Biochemist: How does a small helical binder grip a surface that mixes acidic loops and exposed backbone with hydrophobic side chains? That is the problem posed by this site on a bacterial YbaK/aminoacyl-tRNA synthetase-associated domain-containing protein.

The target sequence: MRVEQVKQHLAKYQLSESIITLDESSASVEEAAKALHIQPEQVAKSLTFSSEEGCIMVLLAGDRKVHNGKFKRTFHTKPHMLSSDQVLAYTNHEVGGVCPFGVNDHVFVYLDRSLQNYDYVYPACGERNNAIKLTPQQLYEISQAIDWVDVAKDQ

The starting binder: NEKFTEEDRVELRRLERVEIHYERIIERMRRHPEKFSDEDVAETLRLHREAREQKRELIEKKRRAARQ

Predicted structure:
């Protein structure tokens, strides 16, 4: 059901056949990087936060963490992570497979500029063992992201 | 001559979502005026206005393309 919604979404962009299905887990950044033979910073991880307006989803490079002050200045609320039940309710995805594809209208998707330093980035596609290879511009378009933001900690 | 491209369609949907999110943030700011600086409010209003203006421009482009 959930992966089918992702495939339907990606089919609109002629990318449903581009999903990479792995023999091993890609549910964490380290697992994804190992399984895909890429650097952790090429993993596009999806973090979900609660707000009075709904769910804020931020994708950022796998080796980066959210900077609380930058997040608060950008979204005017503290970054409170969703519980597992909330993740399922808002995104129709389980933890480890969260992606911006096929999410509910209550999810506001943003991309962190840390993703722009790489030719290709690899978000999950709704399962704990899949991913897709995209340019940052492709990810921006097909995730229907609201905007690019700067909310990652400086390295 | 002038076409409404797939890139324009994607941008229009984006601006619609930008407008919705900023409207909801503005509503929260109005409910809690003591929690937000004047600068926070002004910046949020500016971003909302920019999105609305860009959206209006794309809607007009769509209308012109349809009149060919």
């Amino acid at each position: 059901m959930r992966v089918e919604q992702v495939k339907q979404h990606l089919a609109k962009y002629q990318l449903s056949e581009s999903i990479i299905t792995l023999d091993e887990s890609s549910a964490s950044v380290e697992e994804a990087a190992k399984a895909l033979h890429i650097q952790p910073e090429q993993v596009a991880k999806s973090l979900t936060f609660s707000s009075e307006e709904g769910c804020i989803m931020v994708l950022l490079a796998g080796d980066r963490k959210v900077h609380n002050g930058k997040f608060k200045r950008t979204f005017h609320t503290k970054p409170h992570m969703l519980s597992s039940d909330q993740v399922l309710a808002y995104t129709n995805h389980e933890v480890g497979g969260v992606c911006p594809f096929g999410v509910n209208d209550h999810v506001f998707v943003y991309l962190d500029r840390s993703l722009q330093n790489y030719d290709y980035v690899y978000p999950a596609c709704g399962e704990r063992n899949n991913a897709i290879k995209l340019t940052p511009q492709q990810l921006y378009e097909i995730s229907q992201a609201i905007d690019w933001v700067d909310v990652a900690k400086d390295q | 001559n002038e076409k409404f491209t797939e890139e324009d369609r994607v941008e229009l949907r984006r601006l619609e979502r930008v407008e919705i999110h900023y409207e909801r943030i503005i509503e929260r700011m109005r409910r809690h005026p003591e929690k937000f600086s004047d600068e926070d409010v002004a910046e949020t209003l500016r971003l909302h206005r920019e999105a609305r203006e860009q959206k209006r421009e794309l809607i007009e482009k769509k209308r012109r393309a349809a009149r060919q």

Structural biologist: The binder's first helix supplies most of the contacts. All structures and binding effects here are computed judgments of a modelled interface, not measurements. Each variant is compared with the reference, the best design so far.

Biochemist: What does R28M+D40L do?

Structural biologist: Binder Arg28 lies against target Glu52 and Glu53, forms a salt bridge with Glu53, and hydrogen-bonds to the backbone of Phe75 and His76. Asp40, on the binder's second helix, touches His76. Predicted binding is greatly reduced. The model cannot place this variant reliably, and either substitution could be responsible.

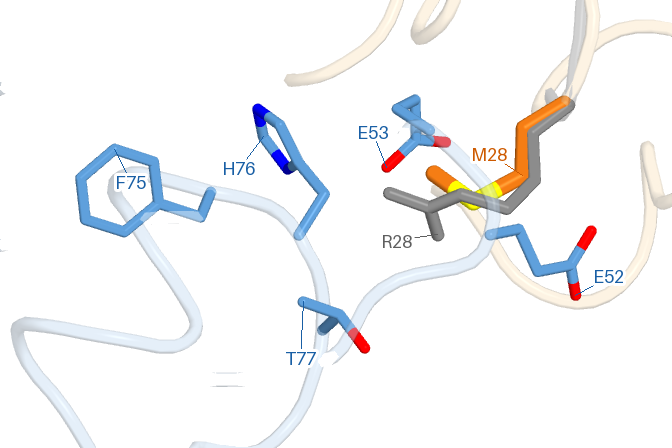
R28M overlaid on the reference pose near target Glu52, Glu53, Phe75 and His76, with the old side chain gray, the new one orange and target residues blue. Only one of the repeated predictions is pictured each time, with dashes for its possible hydrogen bonds; some don't hold up in repeat predictions, and the text doesn't count them.

Biochemist: And R28M alone?

Structural biologist: This replaces the same arginine but leaves Asp40. It is a far poorer predicted binder, again without a dependable pose. Methionine offers length but neither charge nor side-chain hydrogen-bond donors, which probably explains the loss.

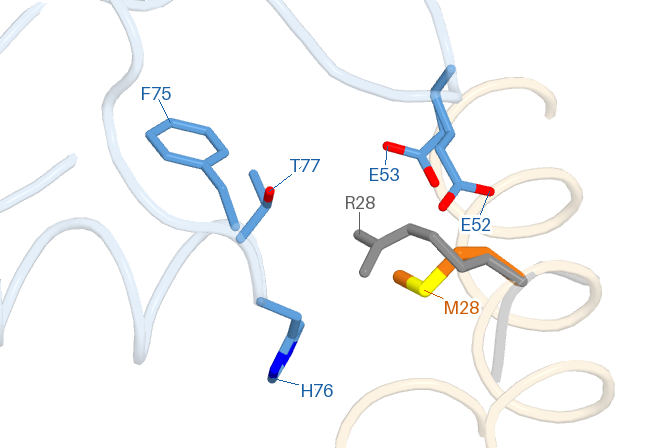
R28M overlaid on the reference pose beside target Glu52, Glu53 and His76.

Biochemist: What about R24L?

Structural biologist: Binder Arg24 touches target Glu53 and Phe108 and hydrogen-bonds to the Glu53 backbone. Predicted binding is improved, so this becomes the reference. Leucine keeps only the Glu53 contact, and binder Ile20 loosens from Phe108. The contacts don't explain the gain, though a compact, helix-favoring side chain may suit this spot.

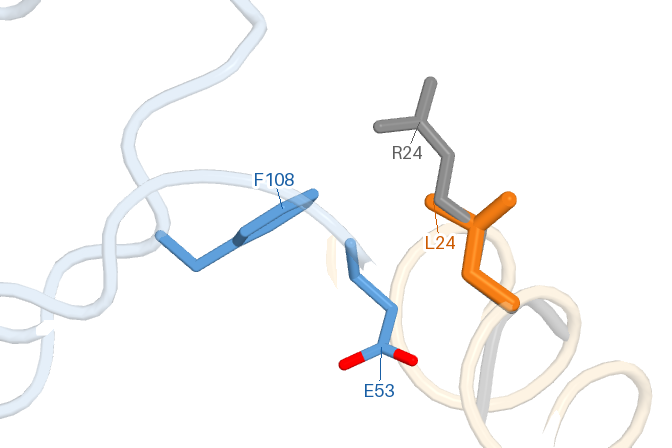
R24L with target Glu53 and Phe108.

Biochemist: And I25K, next door?

Structural biologist: Binder Ile25 rests against target Glu53 and His76. The substitution is predicted to weaken binding sharply. Lysine only grazes those residues and Thr74, while binder Arg14 and Arg17 lose their packing against target Ile146. Hydrophobic bulk seems more useful here than another charge.

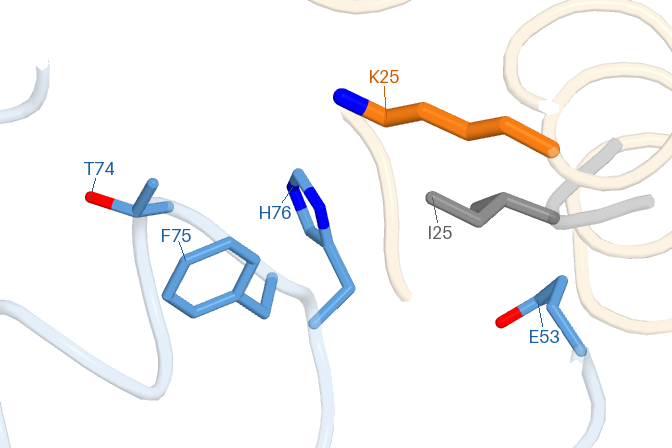
I25K among target Glu53, Thr74 and His76.

Biochemist: What happens on reversing a charge with R13E?

Structural biologist: Binder Arg13 only brushes target Gln144 in the reference. The variant is less likely to bind, by the model. Glutamate also brushes Gln144, but binder Arg17 loses its hold on target Asp105 and Phe108. A negative charge near Asp105 may be unwelcome.

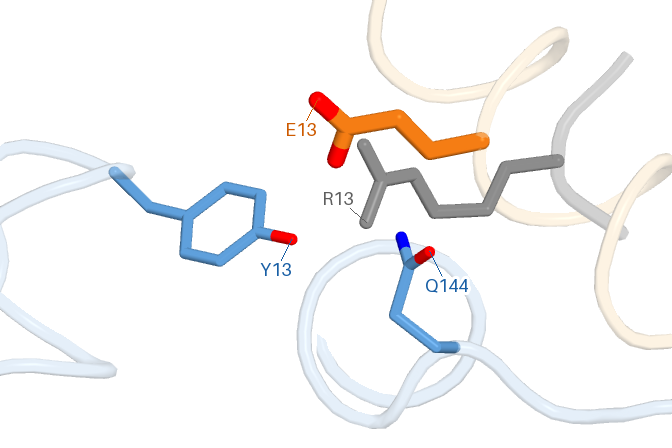
R13E near target Tyr13 and Gln144.

Biochemist: How about R17K+L58A?

Structural biologist: Binder Arg17 hydrogen-bonds to the backbone of target Asp105 and Val107 and touches Asp105, Phe108 and Ile146. Leu58, on the second helix, has no consistent target contact. Predicted binding is reduced. Lysine keeps the Val107 bond but loses the Asp105 bond and Ile146 contact. It may lack arginine's reach, although L58A could also contribute.

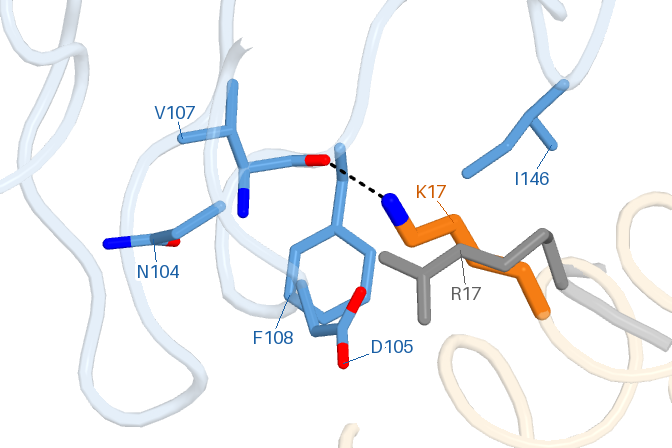
R17K with target Asp105, Val107, Phe108 and Ile146.

Biochemist: And an aromatic ring, with R14Y?

Structural biologist: Binder Arg14 leans on target Ile146 and hydrogen-bonds to its backbone. This is predicted to diminish binding greatly. No trustworthy pose emerges; a rigid ring probably cannot reproduce that combination of packing and bonding.

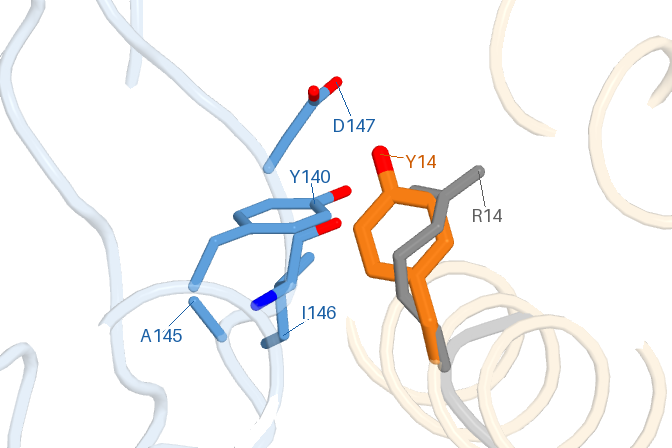
R14Y overlaid on the reference pose near target Tyr140 and Ile146.

Biochemist: What does R17M give?

Structural biologist: It replaces the arginine that spans the target's Asp105 and Val107 backbone. Predicted binding is strongly reduced. Methionine still meets Phe108 and Ile146, but the backbone bonds disappear, as does binder Thr44's hydrogen bond to target His76. Packing alone appears insufficient at position 17.

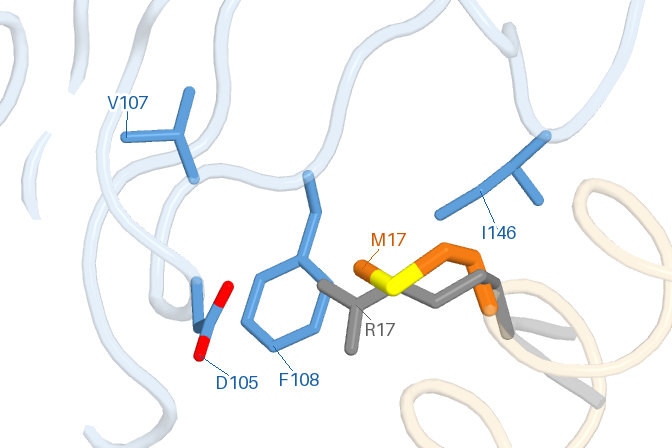
R17M with target Asp105, Val107, Phe108 and Ile146.

Biochemist: What about D40H?

Structural biologist: Binder Asp40 sits against target His76. Predicted binding is essentially unchanged, and the reference stays. Histidine keeps that contact while the pose shifts: binder Val10 reaches target Tyr13 and Glu141, and several other contacts lapse. Gains and losses may cancel.

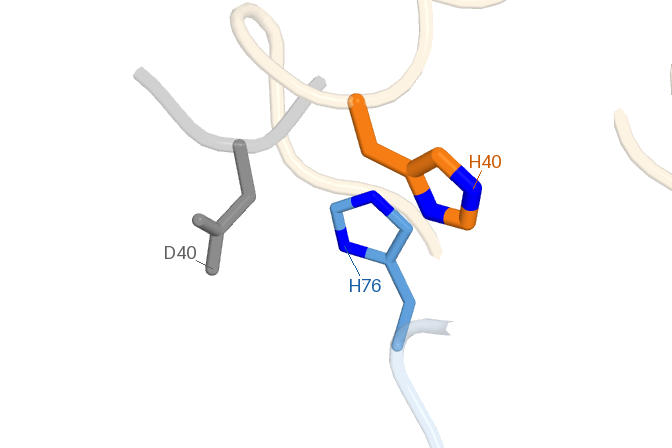
D40H beside target His76.

Biochemist: And L24N+R31Q?

Structural biologist: Binder Leu24 touches target Glu53, and Arg31 forms a salt bridge with Glu52. The pair is much less likely to bind, by the model, and its placement is uncertain. Losing leucine's packing, arginine's charge or both could be the cause.

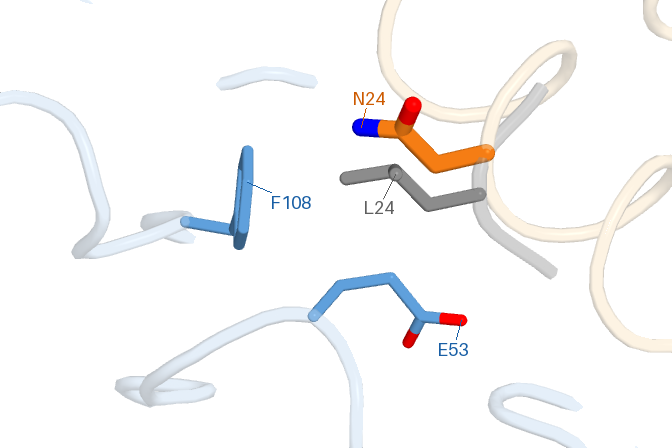
L24N near target Glu53 and Phe108.

Biochemist: How does I20F+R28E fare?

Structural biologist: Binder Ile20 skims target Phe108, while Arg28 pairs with Glu53 and bonds to the nearby backbone. It is a much poorer predicted binder, with no reliable arrangement. Glutamate would plausibly be repelled by Glu52 and Glu53, but phenylalanine's effect cannot be separated out.

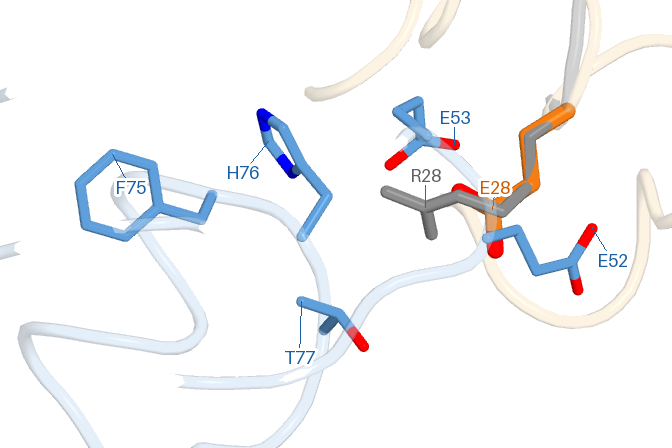
R28E overlaid on the reference pose near target Glu52, Glu53 and His76.

Biochemist: What about a neutral polar residue, R28Q?

Structural biologist: The same salt bridge and backbone bonds are at stake. Predicted binding is greatly reduced, and the model settles on no pose. Glutamine can donate hydrogen bonds, but is presumably too short and lacks the charge these glutamates favor.

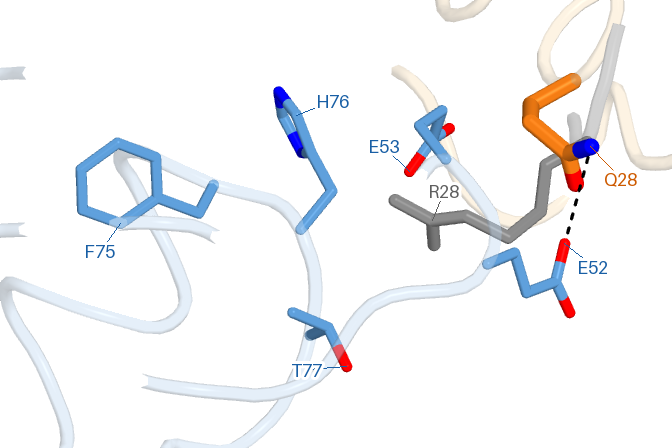
R28Q with target Glu52, Glu53, Phe75 and His76.

Biochemist: And R17Y?

Structural biologist: Binder Arg17 bonds to the target backbone while lying against Phe108 and Ile146. Tyrosine is predicted to weaken binding severely. Its placement is unresolved, but a hydroxyl on a stiff ring seems a poor substitute for arginine's branched tip.

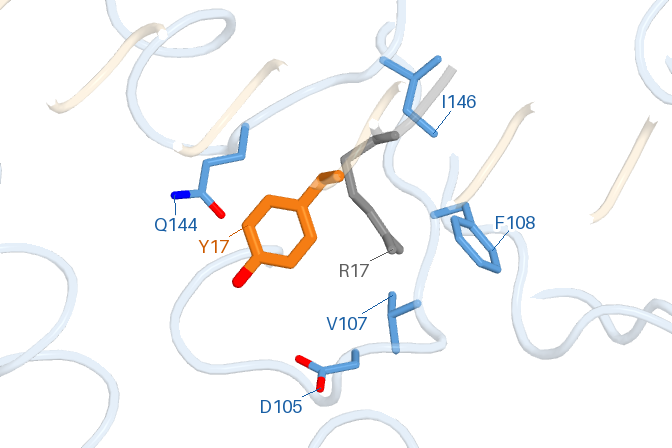
R17Y near target Asp105, Val107, Phe108 and Ile146.

Biochemist: What of L24T+R31K?

Structural biologist: Binder Leu24 and Arg31 meet target Glu53 and Glu52, respectively. This variant is far less likely to bind, by the model, and has no credible pose. Keeping a positive charge at 31 is not enough in this pair. Threonine may disfavor the helix, or lysine may pair less well.

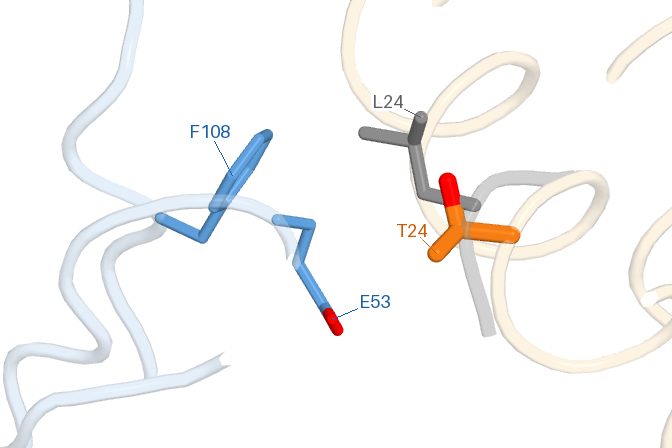
L24T near target Glu53 and Phe108.

Biochemist: And R28Q+F36I?

Structural biologist: Binder Arg28 bonds to the backbone of target His76, and Phe36, in the loop between the binder's helices, touches that histidine. Predicted binding is again sharply reduced, with no settled pose. R28Q does that alone, so this says little about isoleucine.

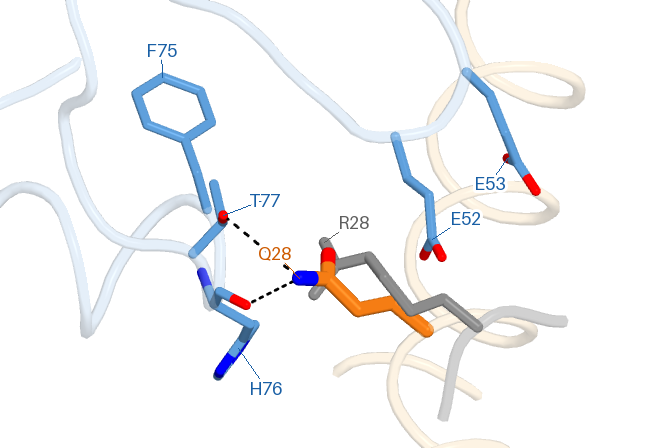
R28Q beside target Glu53, Phe75 and His76.

Biochemist: What about a flexible side chain, with R14M?

Structural biologist: Binder Arg14 meets both the side chain and backbone of target Ile146. The change is predicted to diminish binding heavily, leaving the pose uncertain. Together with tyrosine, this suggests that the position needs arginine's polar tip as well as its length.

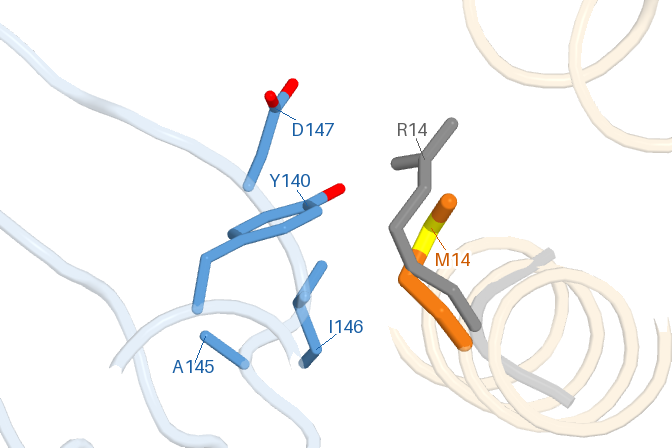
R14M near target Tyr140, Ile146 and Asp147.

Biochemist: And R28M, now with Leu24 present?

Structural biologist: In this reference, binder Arg28 still engages target Glu53 and the backbone of Phe75 and His76. The variant is a far poorer predicted binder and cannot be placed reliably. Leu24 apparently cannot compensate for those polar interactions.

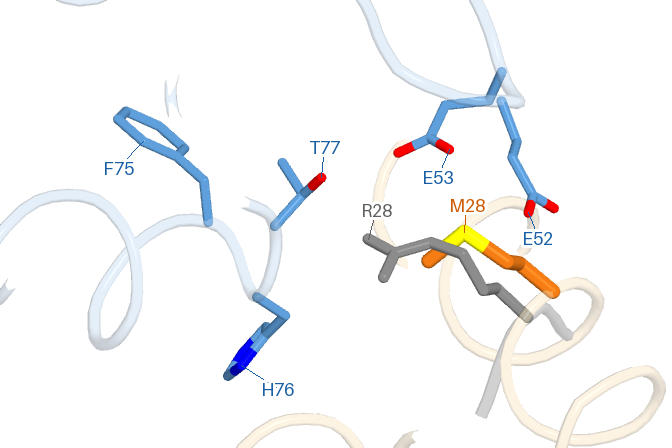
R28M with target Glu52, Glu53, Phe75 and His76.

Biochemist: What does V18A+I20L do?

Structural biologist: Binder Val18 rests on target Ile146, and Ile20 only skims Phe108. The pair is predicted to boost binding greatly and becomes the reference. Ala18 has little contact with Ile146, while Leu20 settles against Phe108. Binder His21 now reaches Ile146, and Arg17 gains a salt bridge with target Asp105. The helix may seat more closely, but neither substitution can be credited alone.

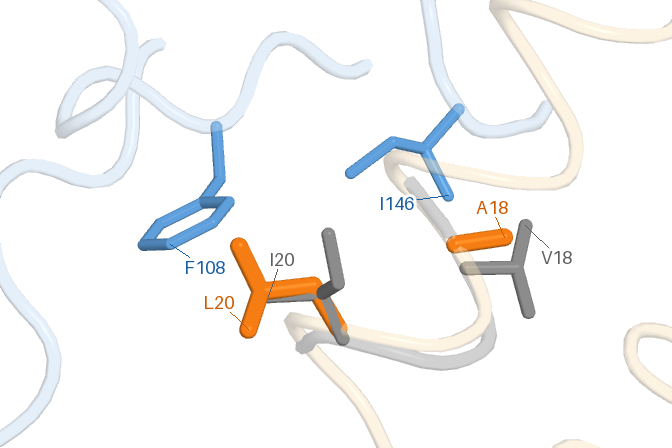
V18A+I20L with target Phe108 and Ile146.

Biochemist: And R17Q+R28Y?

Structural biologist: Binder Arg17 and Arg28 form salt bridges with target Asp105 and Glu53, respectively, and both bond to the target's backbone. Predicted binding is drastically reduced, and no dependable pose remains. Both losses probably matter, given the earlier single substitutions at these positions.

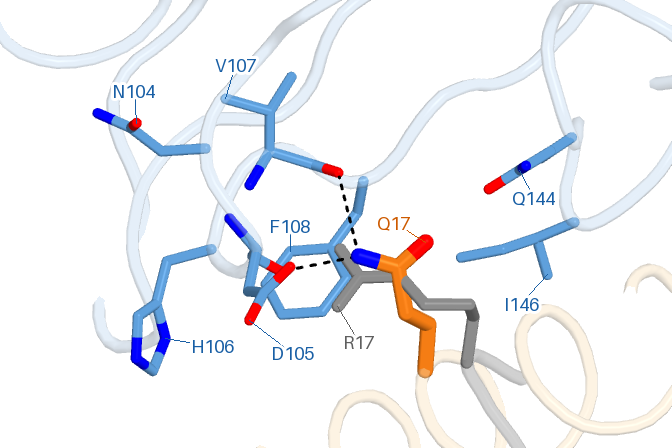
R17Q near target Asp105, Val107, Phe108 and Ile146.

Biochemist: Which design is best overall?

Structural biologist: The one carrying V18A+I20L+R24L. It is a far better predicted binder than the start, with a confidently modelled interface.

Its sequence: NEKFTEEDRVELRRLERAELHYELIIERMRRHPEKFSDEDVAETLRLHREAREQKRELIEKKRRAARQ

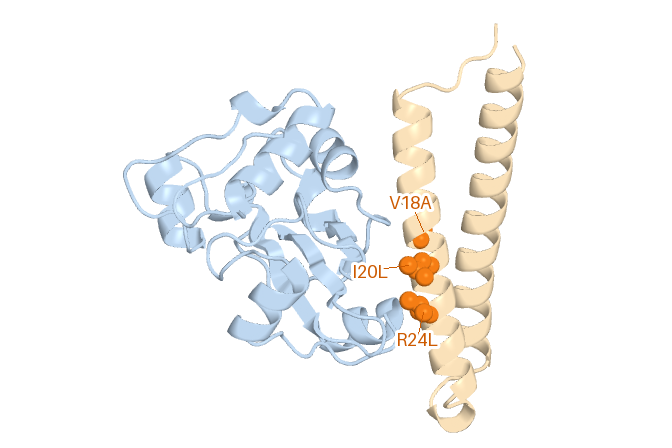
The final complex, with the target pale blue, the binder pale orange and side chains that differ from the start as orange spheres.

Biochemist: So what does this target want from a binder?

Structural biologist: The predictions favor arginines at binder positions 14, 17 and 28, each reaching exposed target backbone: Arg14 at Ile146, Arg17 at Asp105 and Val107, and Arg28 at Phe75 and His76. The latter two also pair with acidic side chains. In support, binder Arg13 pairs with target Asp105 and Arg31 with Glu52.

Between these anchors, the predictions favor aliphatic side chains: Leu24 and Ile25 against target Glu53, and Leu20 against Phe108 together with a small Ala18. Binder His21 sits among target Ile56, Phe108 and Ile146 and hydrogen-bonds to Tyr110, though no variant tests it. Position 40 tolerates histidine. The changes to avoid are replacing the anchoring arginines, putting an acid at 13 and putting lysine at 25.